# Reshaping a nanobody against FliT

The surface this nanobody covers on Paraburkholderia FliT is mostly helical, with a short connecting loop, and mixes hydrophobic side chains with charged ones. Every structure and outcome here is a prediction, and none comes from a binding measurement.

Target sequence, possibly one domain of the protein: MTTEALTRAAQLTHEIHAAVLQRDWLRAETLIAERSPLLMSLKREQPPKALALIREIQTLDEQISAAARVGLDRLTEENVQARQRINSVSQYHAIGMLQR

Starting nanobody: QVQLVESGGGLVQPGGSLRLSCAASGSSFSILAMGWYRQAPGKQRELVAHILRRGKAYYADSVKGRFTISRDNAKNTVYLQMNSLKPEDTAVYYCNEDLGGGFPYGPYGGDDDDSWGQGTQVTVSS

Co-folded model of the target and the binder:
Amino acid sequence: MTTEALTRAAQLTHEIHAAVLQRDWLRAETLIAERSPLLMSLKREQPPKALALIREIQTLDEQISAAARVGLDRLTEENVQARQRINSVSQYHAIGMLQR
Amino acid sequence: QVQLVESGGGLVQPGGSLRLSCAASGSSFSILAMGWYRQAPGKQRELVAHILRRGKAYYADSVKGRFTISRDNAKNTVYLQMNSLKPEDTAVYYCNEDLGGGFPYGPYGGDDDDSWGQGTQVTVSS
Repeated sequence: MTTEALTRAAQLTHEIHAAVLQRDWLRAETLIAERSPLLMSLKREQPPKALALIREIQTLDEQISAAARVGLDRLTEENVQARQRINSVSQYHAIGMLQR
Repeated sequence: QVQLVESGGGLVQPGGSLRLSCAASGSSFSILAMGWYRQAPGKQRELVAHILRRGKAYYADSVKGRFTISRDNAKNTVYLQMNSLKPEDTAVYYCNEDLGGGFPYGPYGGDDDDSWGQGTQVTVSS
């Protein structure tokens, strides 16, 4: 596949980065879904111009991963609170069954 | 650091099936995407399958129609169901975060120590 596909993938990567920084997870996933087939079609041998685009994407992906971890730490805390509520309901349910 | 534990590998005859599991620990389970990779002896690690947070999945051409990736976010676990196995599927299988969406060399171009687990061996031999 051509340098045009990699140029599009690089553009999408910048948009993914912006979406992650804004914690717009649905948009980030939509953009990743558009980018994935472009990257999975790559062959191992690439000309120097294509390698430069690949390195740009990899560098951005490291930054995106770091930024997403910050945003998802907040979601993980919400999930922990939700699990604590579910666990308390489950514990109450089990206690009720034992008291029968 | 993300701790990843692969399991479910084994020895199987051609045409057989195996189900691999990838469990991650810590506060988050691969934020946006996860991938299964494999490395055969003397070859570079390659992406096999990639799954997004909401379940959309992508496959290398060599495994399409035979392998199915899935994820259970409540259990922080990703699975790879491998059917119709062939000798060329013999490899150590690894899971990892794959924000790169199918880079043939891995999510960050060769991170060897901090993000890769021990993997799980799959051997397909008659």

Numbering is sequential along each chain and follows no antibody scheme. Substitutions are always in the binder, and target residues are marked as such. Each mutant is built on the running best, initially the starting nanobody, and compared with it.

## Gly55→Phe/Gly100→Tyr/Gly102→Met

Do these substitutions make a better or a worse predicted binder?

Result: A far worse one. In CDR3, Tyr100 reaches target Ile16, Ile32, Arg35, Asp61 and Ile64, but Met102 only grazes the target, and Phe55 in CDR2 finds no lasting partner. The binder's Arg54 and Leu99 lose their backbone hydrogen bonds to the target. Replacing flexible glycines with bulky residues may strain the loops, though no single substitution can be blamed.

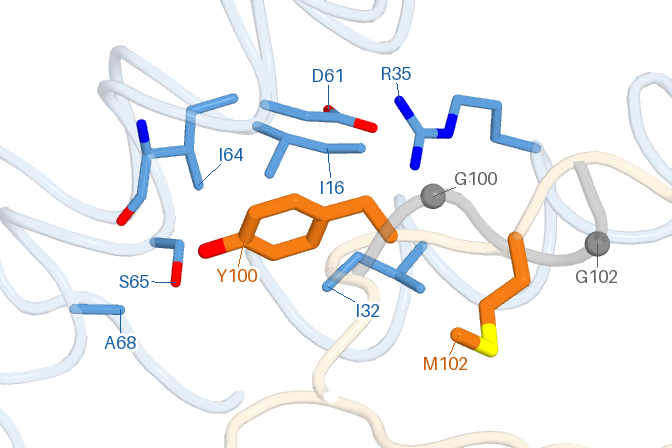
Gly100→Tyr and Gly102→Met near target Ile32, Arg35, Asp61 and Ile64, with old side chains gray, new ones orange and target residues blue. Throughout, dashed lines are the polar contacts of just the one model drawn; only those that persist from model to model count as bonds in the text.

## Pro104→Ile

Is Pro104→Ile expected to increase affinity?

Result: No; little change is expected. Proline in CDR3 rests on target Leu42, whereas isoleucine makes no stable contact, and the binder's Tyr105 leaves target Arg44. The contacts do not explain why these losses are tolerated.

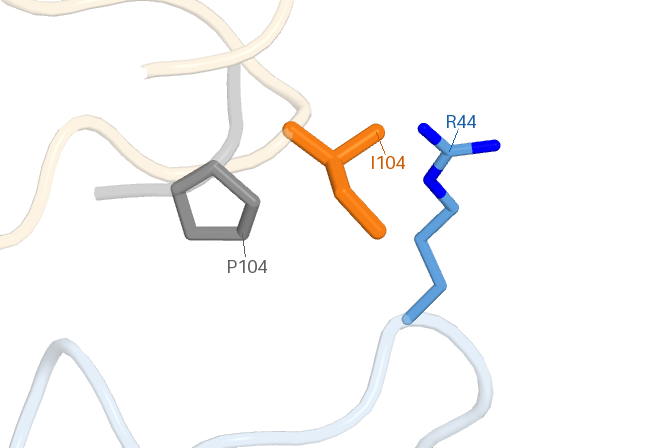
Pro104→Ile near target Arg44, with the old binder overlaid on the new pose.

## Leu99→Phe

Is the predicted effect of Leu99→Phe beneficial, detrimental or neutral?

Result: Neutral. Leucine in CDR3 lies against target Asp61 and Ile64, with a backbone hydrogen bond to target Arg35. Phenylalanine touches target Asp61 and Ser65 instead, an apparently even trade. Leucine stays.

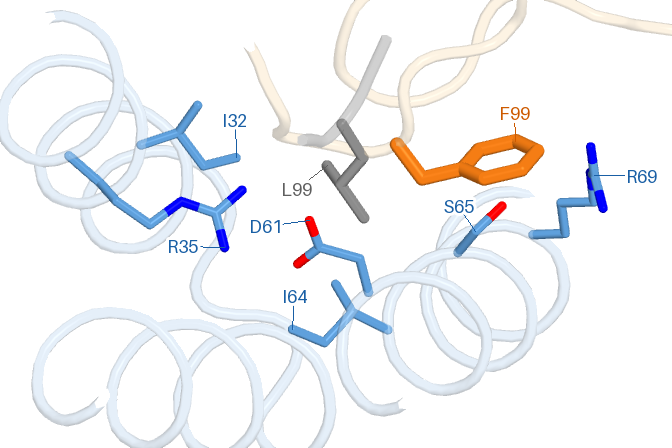
Leu99→Phe among target Arg35, Asp61, Ile64 and Ser65.

## Tyr59→Phe

Does Tyr59→Phe leave predicted binding unchanged?

Result: Yes, essentially. Either ring at this CDR2 position only brushes target Met40, so the hydroxyl seems to matter little. The binder's Gly102 gains a backbone hydrogen bond with that methionine, without evident benefit.

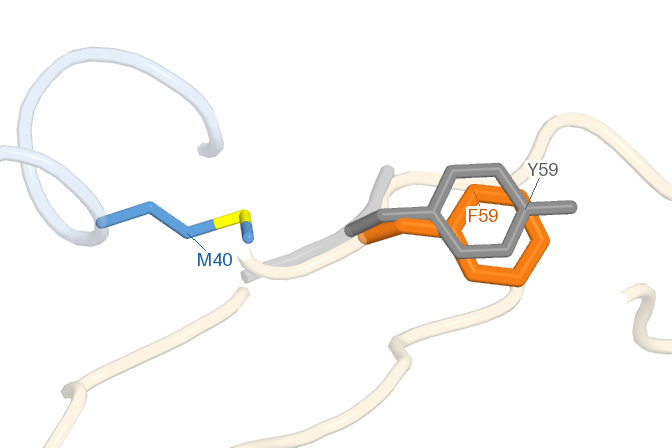
Tyr59→Phe beside target Met40.

## Tyr58→Phe

Is Tyr58→Phe a gain or a loss for modelled binding?

Result: Seemingly a gain. Tyrosine in CDR2 hydrogen-bonds to the backbone of target Ala33 and covers target Ser36, Pro37 and Met40. Phenylalanine gives up the bond but packs against all four, and the backbone of the binder's Tyr108 gains a hydrogen bond to target Gln58.

A hydroxyl must shed water to enter an interface, and on this largely nonpolar patch its bond may not repay that cost. This mutant becomes the running best.

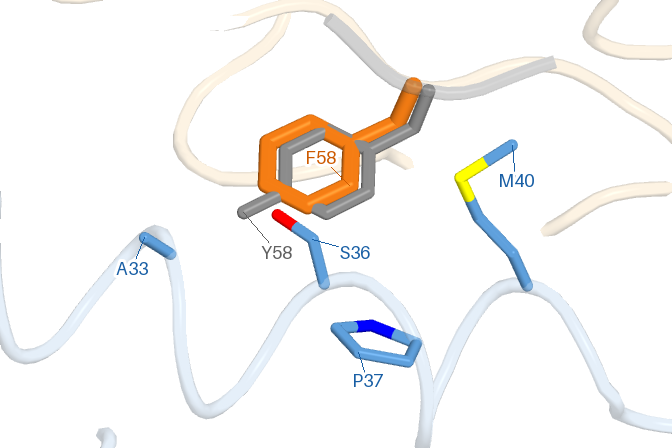
Tyr58→Phe against target Ala33, Ser36, Pro37 and Met40.

## Tyr105→Phe

Is binding predicted to be better or worse with Tyr105→Phe?

Result: Neither; it looks about equal. Both rings lie on target Lys43 and Arg44, which suggests that this CDR3 contact relies on the ring and can spare the hydroxyl. The bond from the binder's Tyr108 to target Gln58 disappears, and the running best is unchanged.

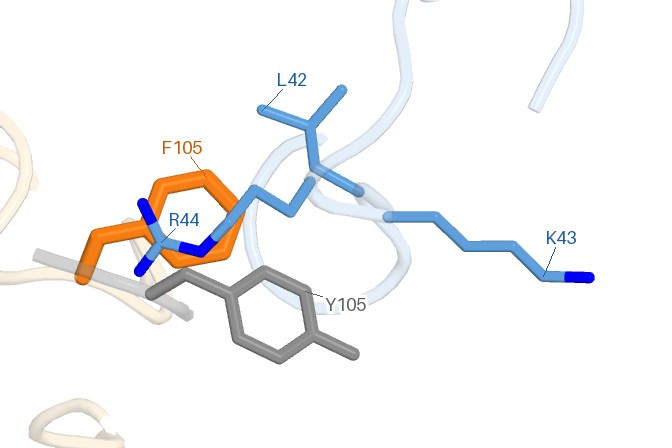
Tyr105→Phe beside target Leu42, Lys43 and Arg44.

## Ser28→Thr

Does Ser28→Thr make a better or a worse predicted binder?

Result: Neither; it stays comparable. Serine in CDR1 hydrogen-bonds to target Asp73, while threonine has no regular partner. The binder's Val2 now touches target Arg69, perhaps compensating. Serine stays.

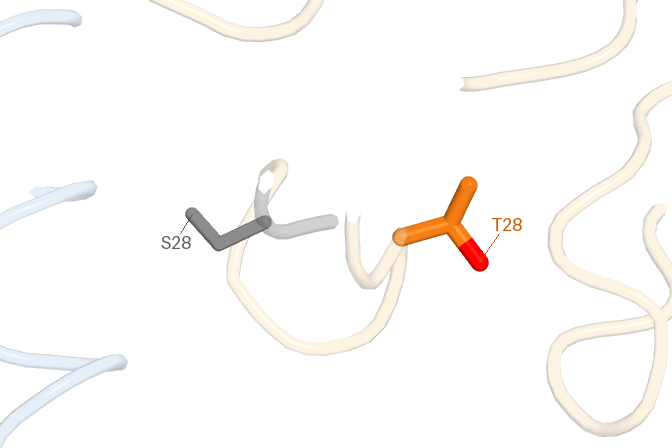
Ser28→Thr, with the old binder overlaid on the new pose and no target residue close enough to draw.

## Gly100→Arg/Gly101→Val/Tyr105→Phe

Are these CDR3 substitutions expected to increase affinity?

Result: Yes, an increase is expected. Both glycines only skim the target, and their replacements add little directly: Arg100 grazes target Asp61, and Val101 has no steady partner. Phe105 keeps the packing on target Lys43 and Arg44. Elsewhere, the binder's Asp98 gains contact with target Ser65 and a salt bridge to target Arg69, and its His50 meets target Met40, although its Leu32 leaves target Leu72.

Tyr105→Phe alone is neutral, so the gain presumably needs at least one glycine replacement, perhaps to favor a useful loop shape. All three substitutions enter the running best.

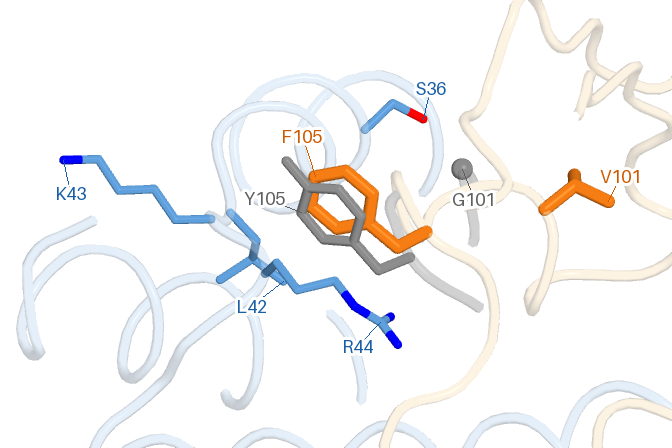
Tyr105→Phe and Gly101→Val with target Ser36, Leu42, Lys43 and Arg44.

## Leu99→Val

Which label fits the prediction for Leu99→Val: beneficial, detrimental or neutral?

Result: Detrimental. Like leucine in the running best, valine touches target Ile32, Asp61 and Ile64, and it adds a backbone hydrogen bond to target Arg35. The binder's Ser30, however, loses a hydrogen bond to target Asp73. The shorter side chain may fill the site less snugly.

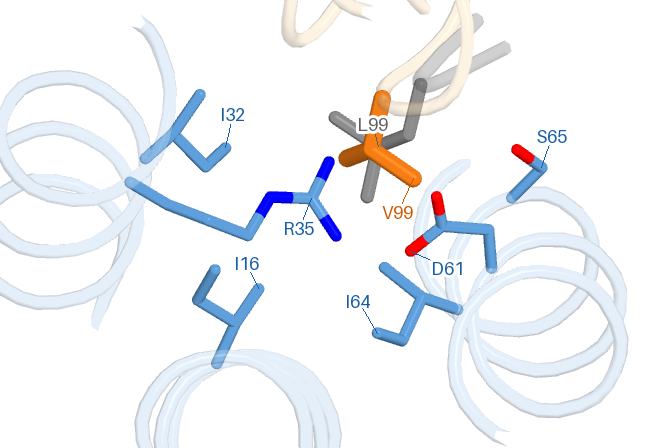
Leu99→Val among target Ile32, Arg35, Asp61 and Ile64.

## Arg100→Tyr

Does Arg100→Tyr leave predicted binding unchanged?

Result: No, it goes down. Arginine hardly touches target Asp61, whereas tyrosine forms a hydrogen bond to target Glu62. A positive charge near these two acids may be worth more than the new bond, since electrostatic attraction needs no direct contact.

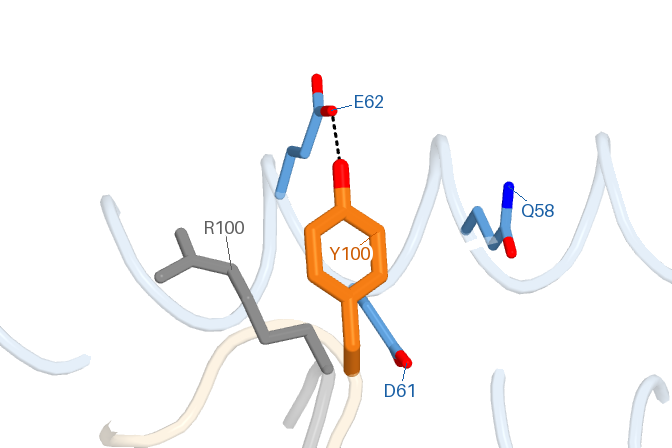
Arg100→Tyr near target Gln58, Asp61 and Glu62.

## Leu99→Phe with Arg100 and Val101 present

On the current running best, is Leu99→Phe a modelled gain or loss?

Result: Seemingly a loss. Phenylalanine retains leucine's contacts with target Ile32, Asp61 and Ile64 and adds target Arg35, so lost contacts are not the explanation. The same substitution is neutral in the starting nanobody, and the altered loop may accommodate a ring less easily.

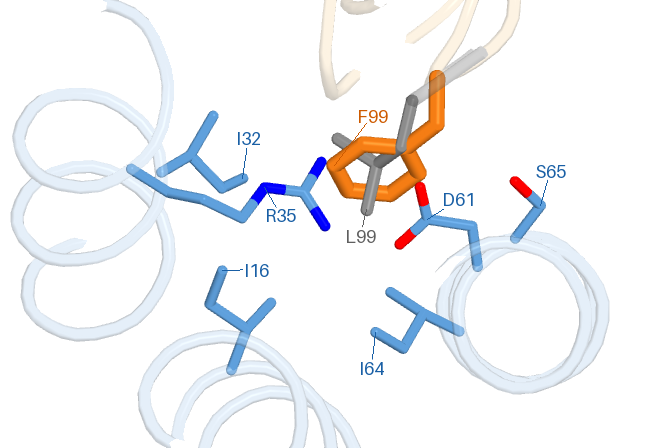
Leu99→Phe among target Ile32, Arg35, Asp61 and Ile64.

## Phe105→Glu

Does Phe105→Glu leave predicted binding better or worse than the running best?

Result: Far worse. Phenylalanine lies against target Lys43 and Arg44, and glutamate holds neither despite its opposite charge. The binder's His50 and Arg53 also lose their packing. Lysine and arginine have long hydrocarbon stems, and this site appears to favor a ring laid across them.

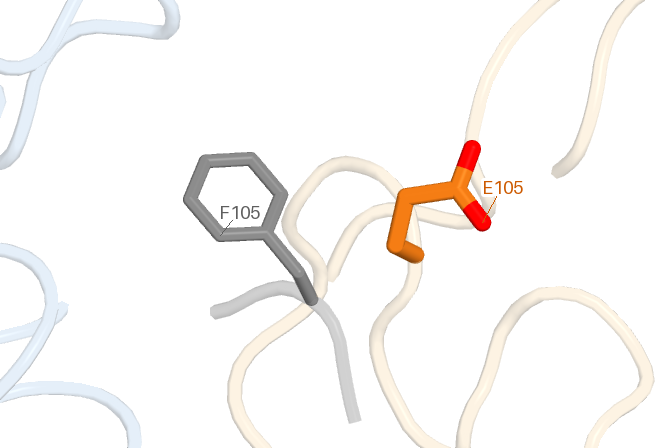
Phe105→Glu, with the old binder overlaid on the new pose and no target residue close enough to draw.

## Ser28→Thr/Arg100→Gly/Phe103→Met

Is this mutant predicted to be a better or a worse binder?

Result: A much worse binder. Phe103 in CDR3 sits among target Leu39, Leu42, Ile57 and Gln58, and methionine keeps no hold there. Thr28 touches target Asp73 and Gly100 stays marginal, while the binder's Asp98 loses its salt bridge. Vacating the hydrophobic site is a plausible cause, but it is not tested separately from removing the arginine.

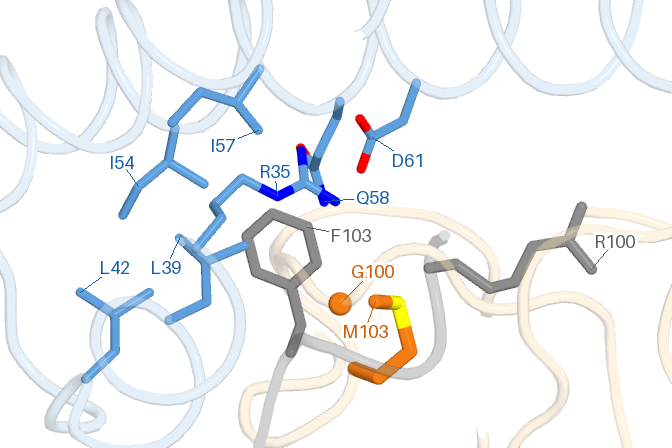
Phe103→Met and Arg100→Gly with target Leu39, Leu42, Ile57, Gln58 and Asp61.

## Leu52→Met/Arg54→Asn/Asp98→Thr

Should these substitutions be expected to raise affinity?

Result: No; a decrease is expected. In CDR2, Met52 keeps leucine's contacts with target Glu29, Ile32 and Ala33. Asn54 still touches target Glu29 but lacks arginine's backbone hydrogen bond to it and its reach to target Leu26. Thr98 forfeits target Ser65 and the salt bridge to target Arg69. A new bridge from the binder's Arg53 to target Glu29 apparently cannot offset the combined losses.

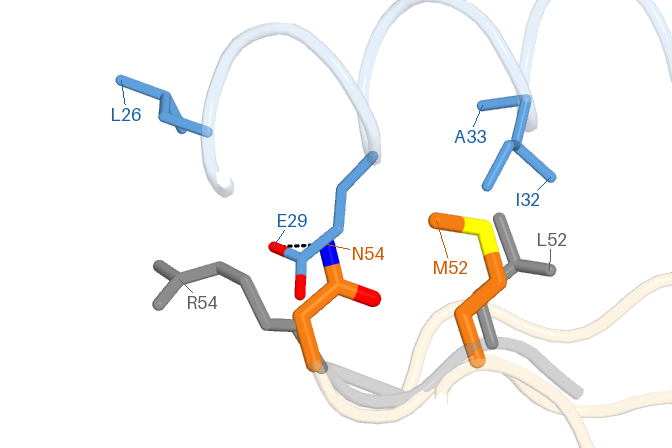
Leu52→Met and Arg54→Asn beside target Leu26, Glu29, Ile32 and Ala33.

## Leu52→Ile

Is Leu52→Ile predicted to be beneficial, detrimental or neutral?

Result: Strongly detrimental. Both isomers touch target Glu29, Ile32 and Ala33. Yet the binder's His50 leaves target Met40, its Arg54 loses the backbone bond to target Glu29, and its Asp98 loses the salt bridge, even as its Arg53 gains one. Isoleucine branches closer to the backbone, which may unsettle CDR2 and the contacts around it.

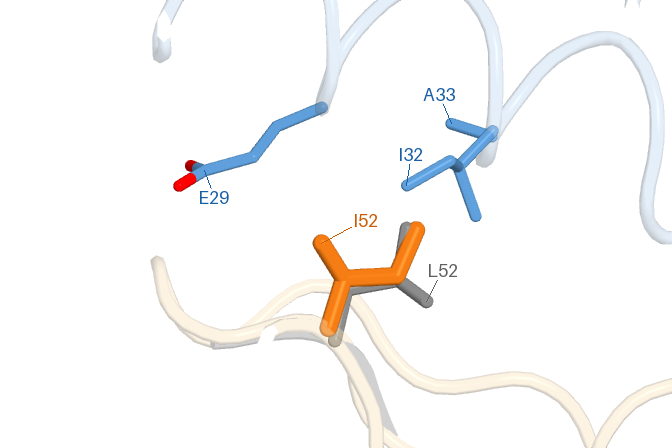
Leu52→Ile against target Glu29, Ile32 and Ala33.

## Pro104→Val

Is modelled binding unchanged by Pro104→Val?

Result: No, it falls. Proline here contacts target Met40 and Leu42, while valine touches target Leu39 instead. The binder's His50 and Asp98 lose the contacts gained with Gly100→Arg/Gly101→Val/Tyr105→Phe. Proline's rigidity may support this version of CDR3, although the starting loop tolerates isoleucine.

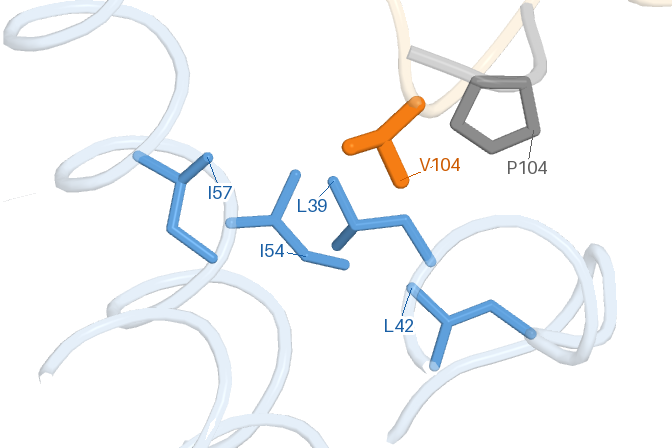
Pro104→Val near target Leu39, Leu42, Ile54 and Ile57, with the old binder overlaid on the new pose.

## Arg54→Gln/Pro107→Asn/Tyr108→Ser

Does this mutant represent a gain or a loss in predicted binding?

Result: Seemingly a large loss. Tyr108 in CDR3 packs against target Leu42, Arg44, Gln46, Leu51 and Ile54, and hydrogen-bonds to target Gln58 and the backbone of target Lys43. Serine retains none of this. Gln54 keeps target Glu29 but loses target Leu26, and position 107 remains peripheral. The missing ring is the likeliest cause, though it is not isolated.

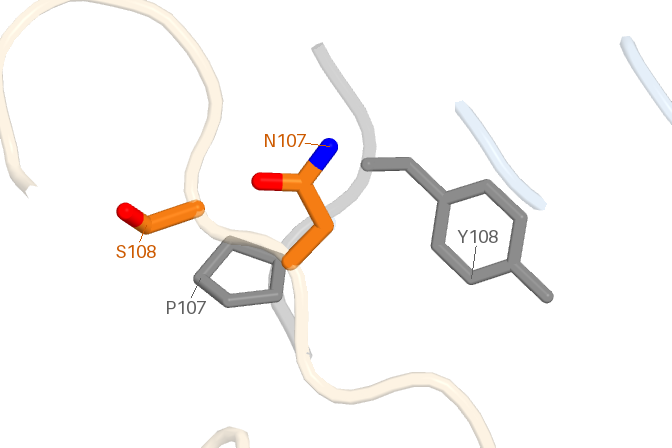
Tyr108→Ser and Pro107→Asn, with the old binder overlaid on the new pose and no target residue close enough to draw.

## Leu52→Phe/Gly106→Asn/Tyr108→Leu

Is this mutant predicted to bind better or worse than the running best?

Result: Much worse. Leu108, though hydrophobic, keeps none of tyrosine's contacts. Phe52 touches the same target residues as leucine, and Asn106 only brushes target Gln58. The binder shifts on the target, and its framework Gln44 leaves target Arg44. Losing the tyrosine, crowding position 52 or restricting the backbone at 106 could each contribute.

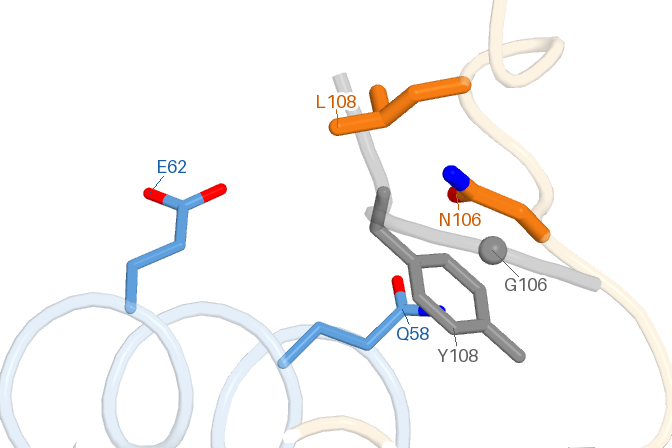
Tyr108→Leu and Gly106→Asn near target Gln58 and Glu62, with the old binder overlaid on the new pose.

## Ser28→Trp/Ser30→Pro/Leu52→Met

Do these substitutions give a better or a worse predicted binder?

Result: A far worse one. Ser30 in CDR1 touches target Arg69 and Leu72 and hydrogen-bonds to target Asp73. Proline, which cannot donate a hydrogen bond, loses all of these. Trp28 gains target Arg69, while Met52 keeps target Glu29 and Ile32 but loses target Ala33. The lost polar anchor may matter, but the three effects cannot be separated.

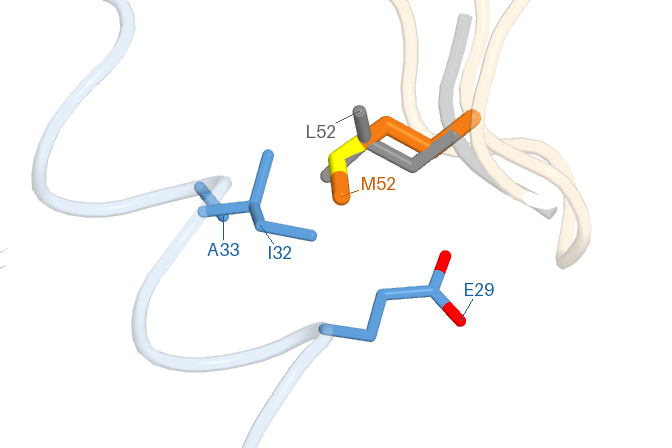
Leu52→Met beside target Glu29, Ile32 and Ala33.

## The overall best design

The best design carries Tyr58→Phe/Gly100→Arg/Gly101→Val/Tyr105→Phe. It is predicted to bind far better than the starting nanobody, and its interface is modelled with confidence.

Final sequence: QVQLVESGGGLVQPGGSLRLSCAASGSSFSILAMGWYRQAPGKQRELVAHILRRGKAFYADSVKGRFTISRDNAKNTVYLQMNSLKPEDTAVYYCNEDLRVGFPFGPYGGDDDDSWGQGTQVTVSS

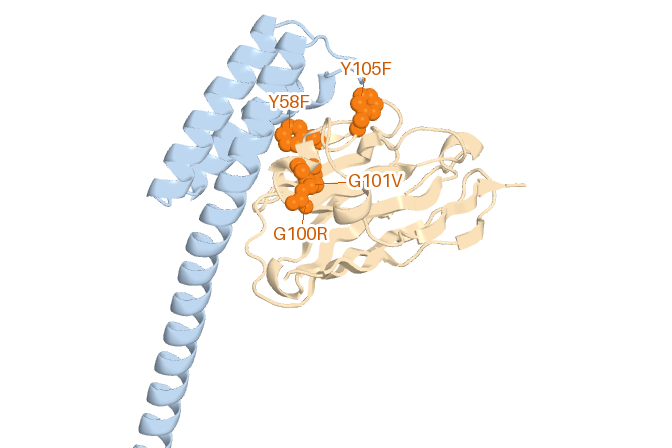
The final complex, with the target pale blue, the binder pale orange and side chains that differ from the start as orange spheres.

## What this target wants from a binder

The predictions favor aromatic rings along the target's loop and its flanking helices. The binder's Phe58 covers target Ala33, Ser36, Pro37 and Met40, Phe103 sits by target Leu39, Leu42 and Ile57, and phenylalanine or tyrosine at 105 lies across target Lys43 and Arg44. Tyr108 supplies both packing and hydrogen bonds, although it and Phe103 are replaced only in combination with other substitutions.

Leucine is favored at binder positions 52 and 99, both beside target Ile32, and proline at 104. The best model also pairs the binder's Ser30 with target Asp73, Arg54 with target Glu29 and Asp98 with target Arg69, and places Arg100 near target Asp61.

The predictions argue against glutamate at 105, isoleucine at 52, valine at 99 or 104, and, in the best design's loop, a ring at 99 or 100. An added contact or a similar side chain is no assurance of better predicted binding, so each substitution is best judged by what happens across the whole interface.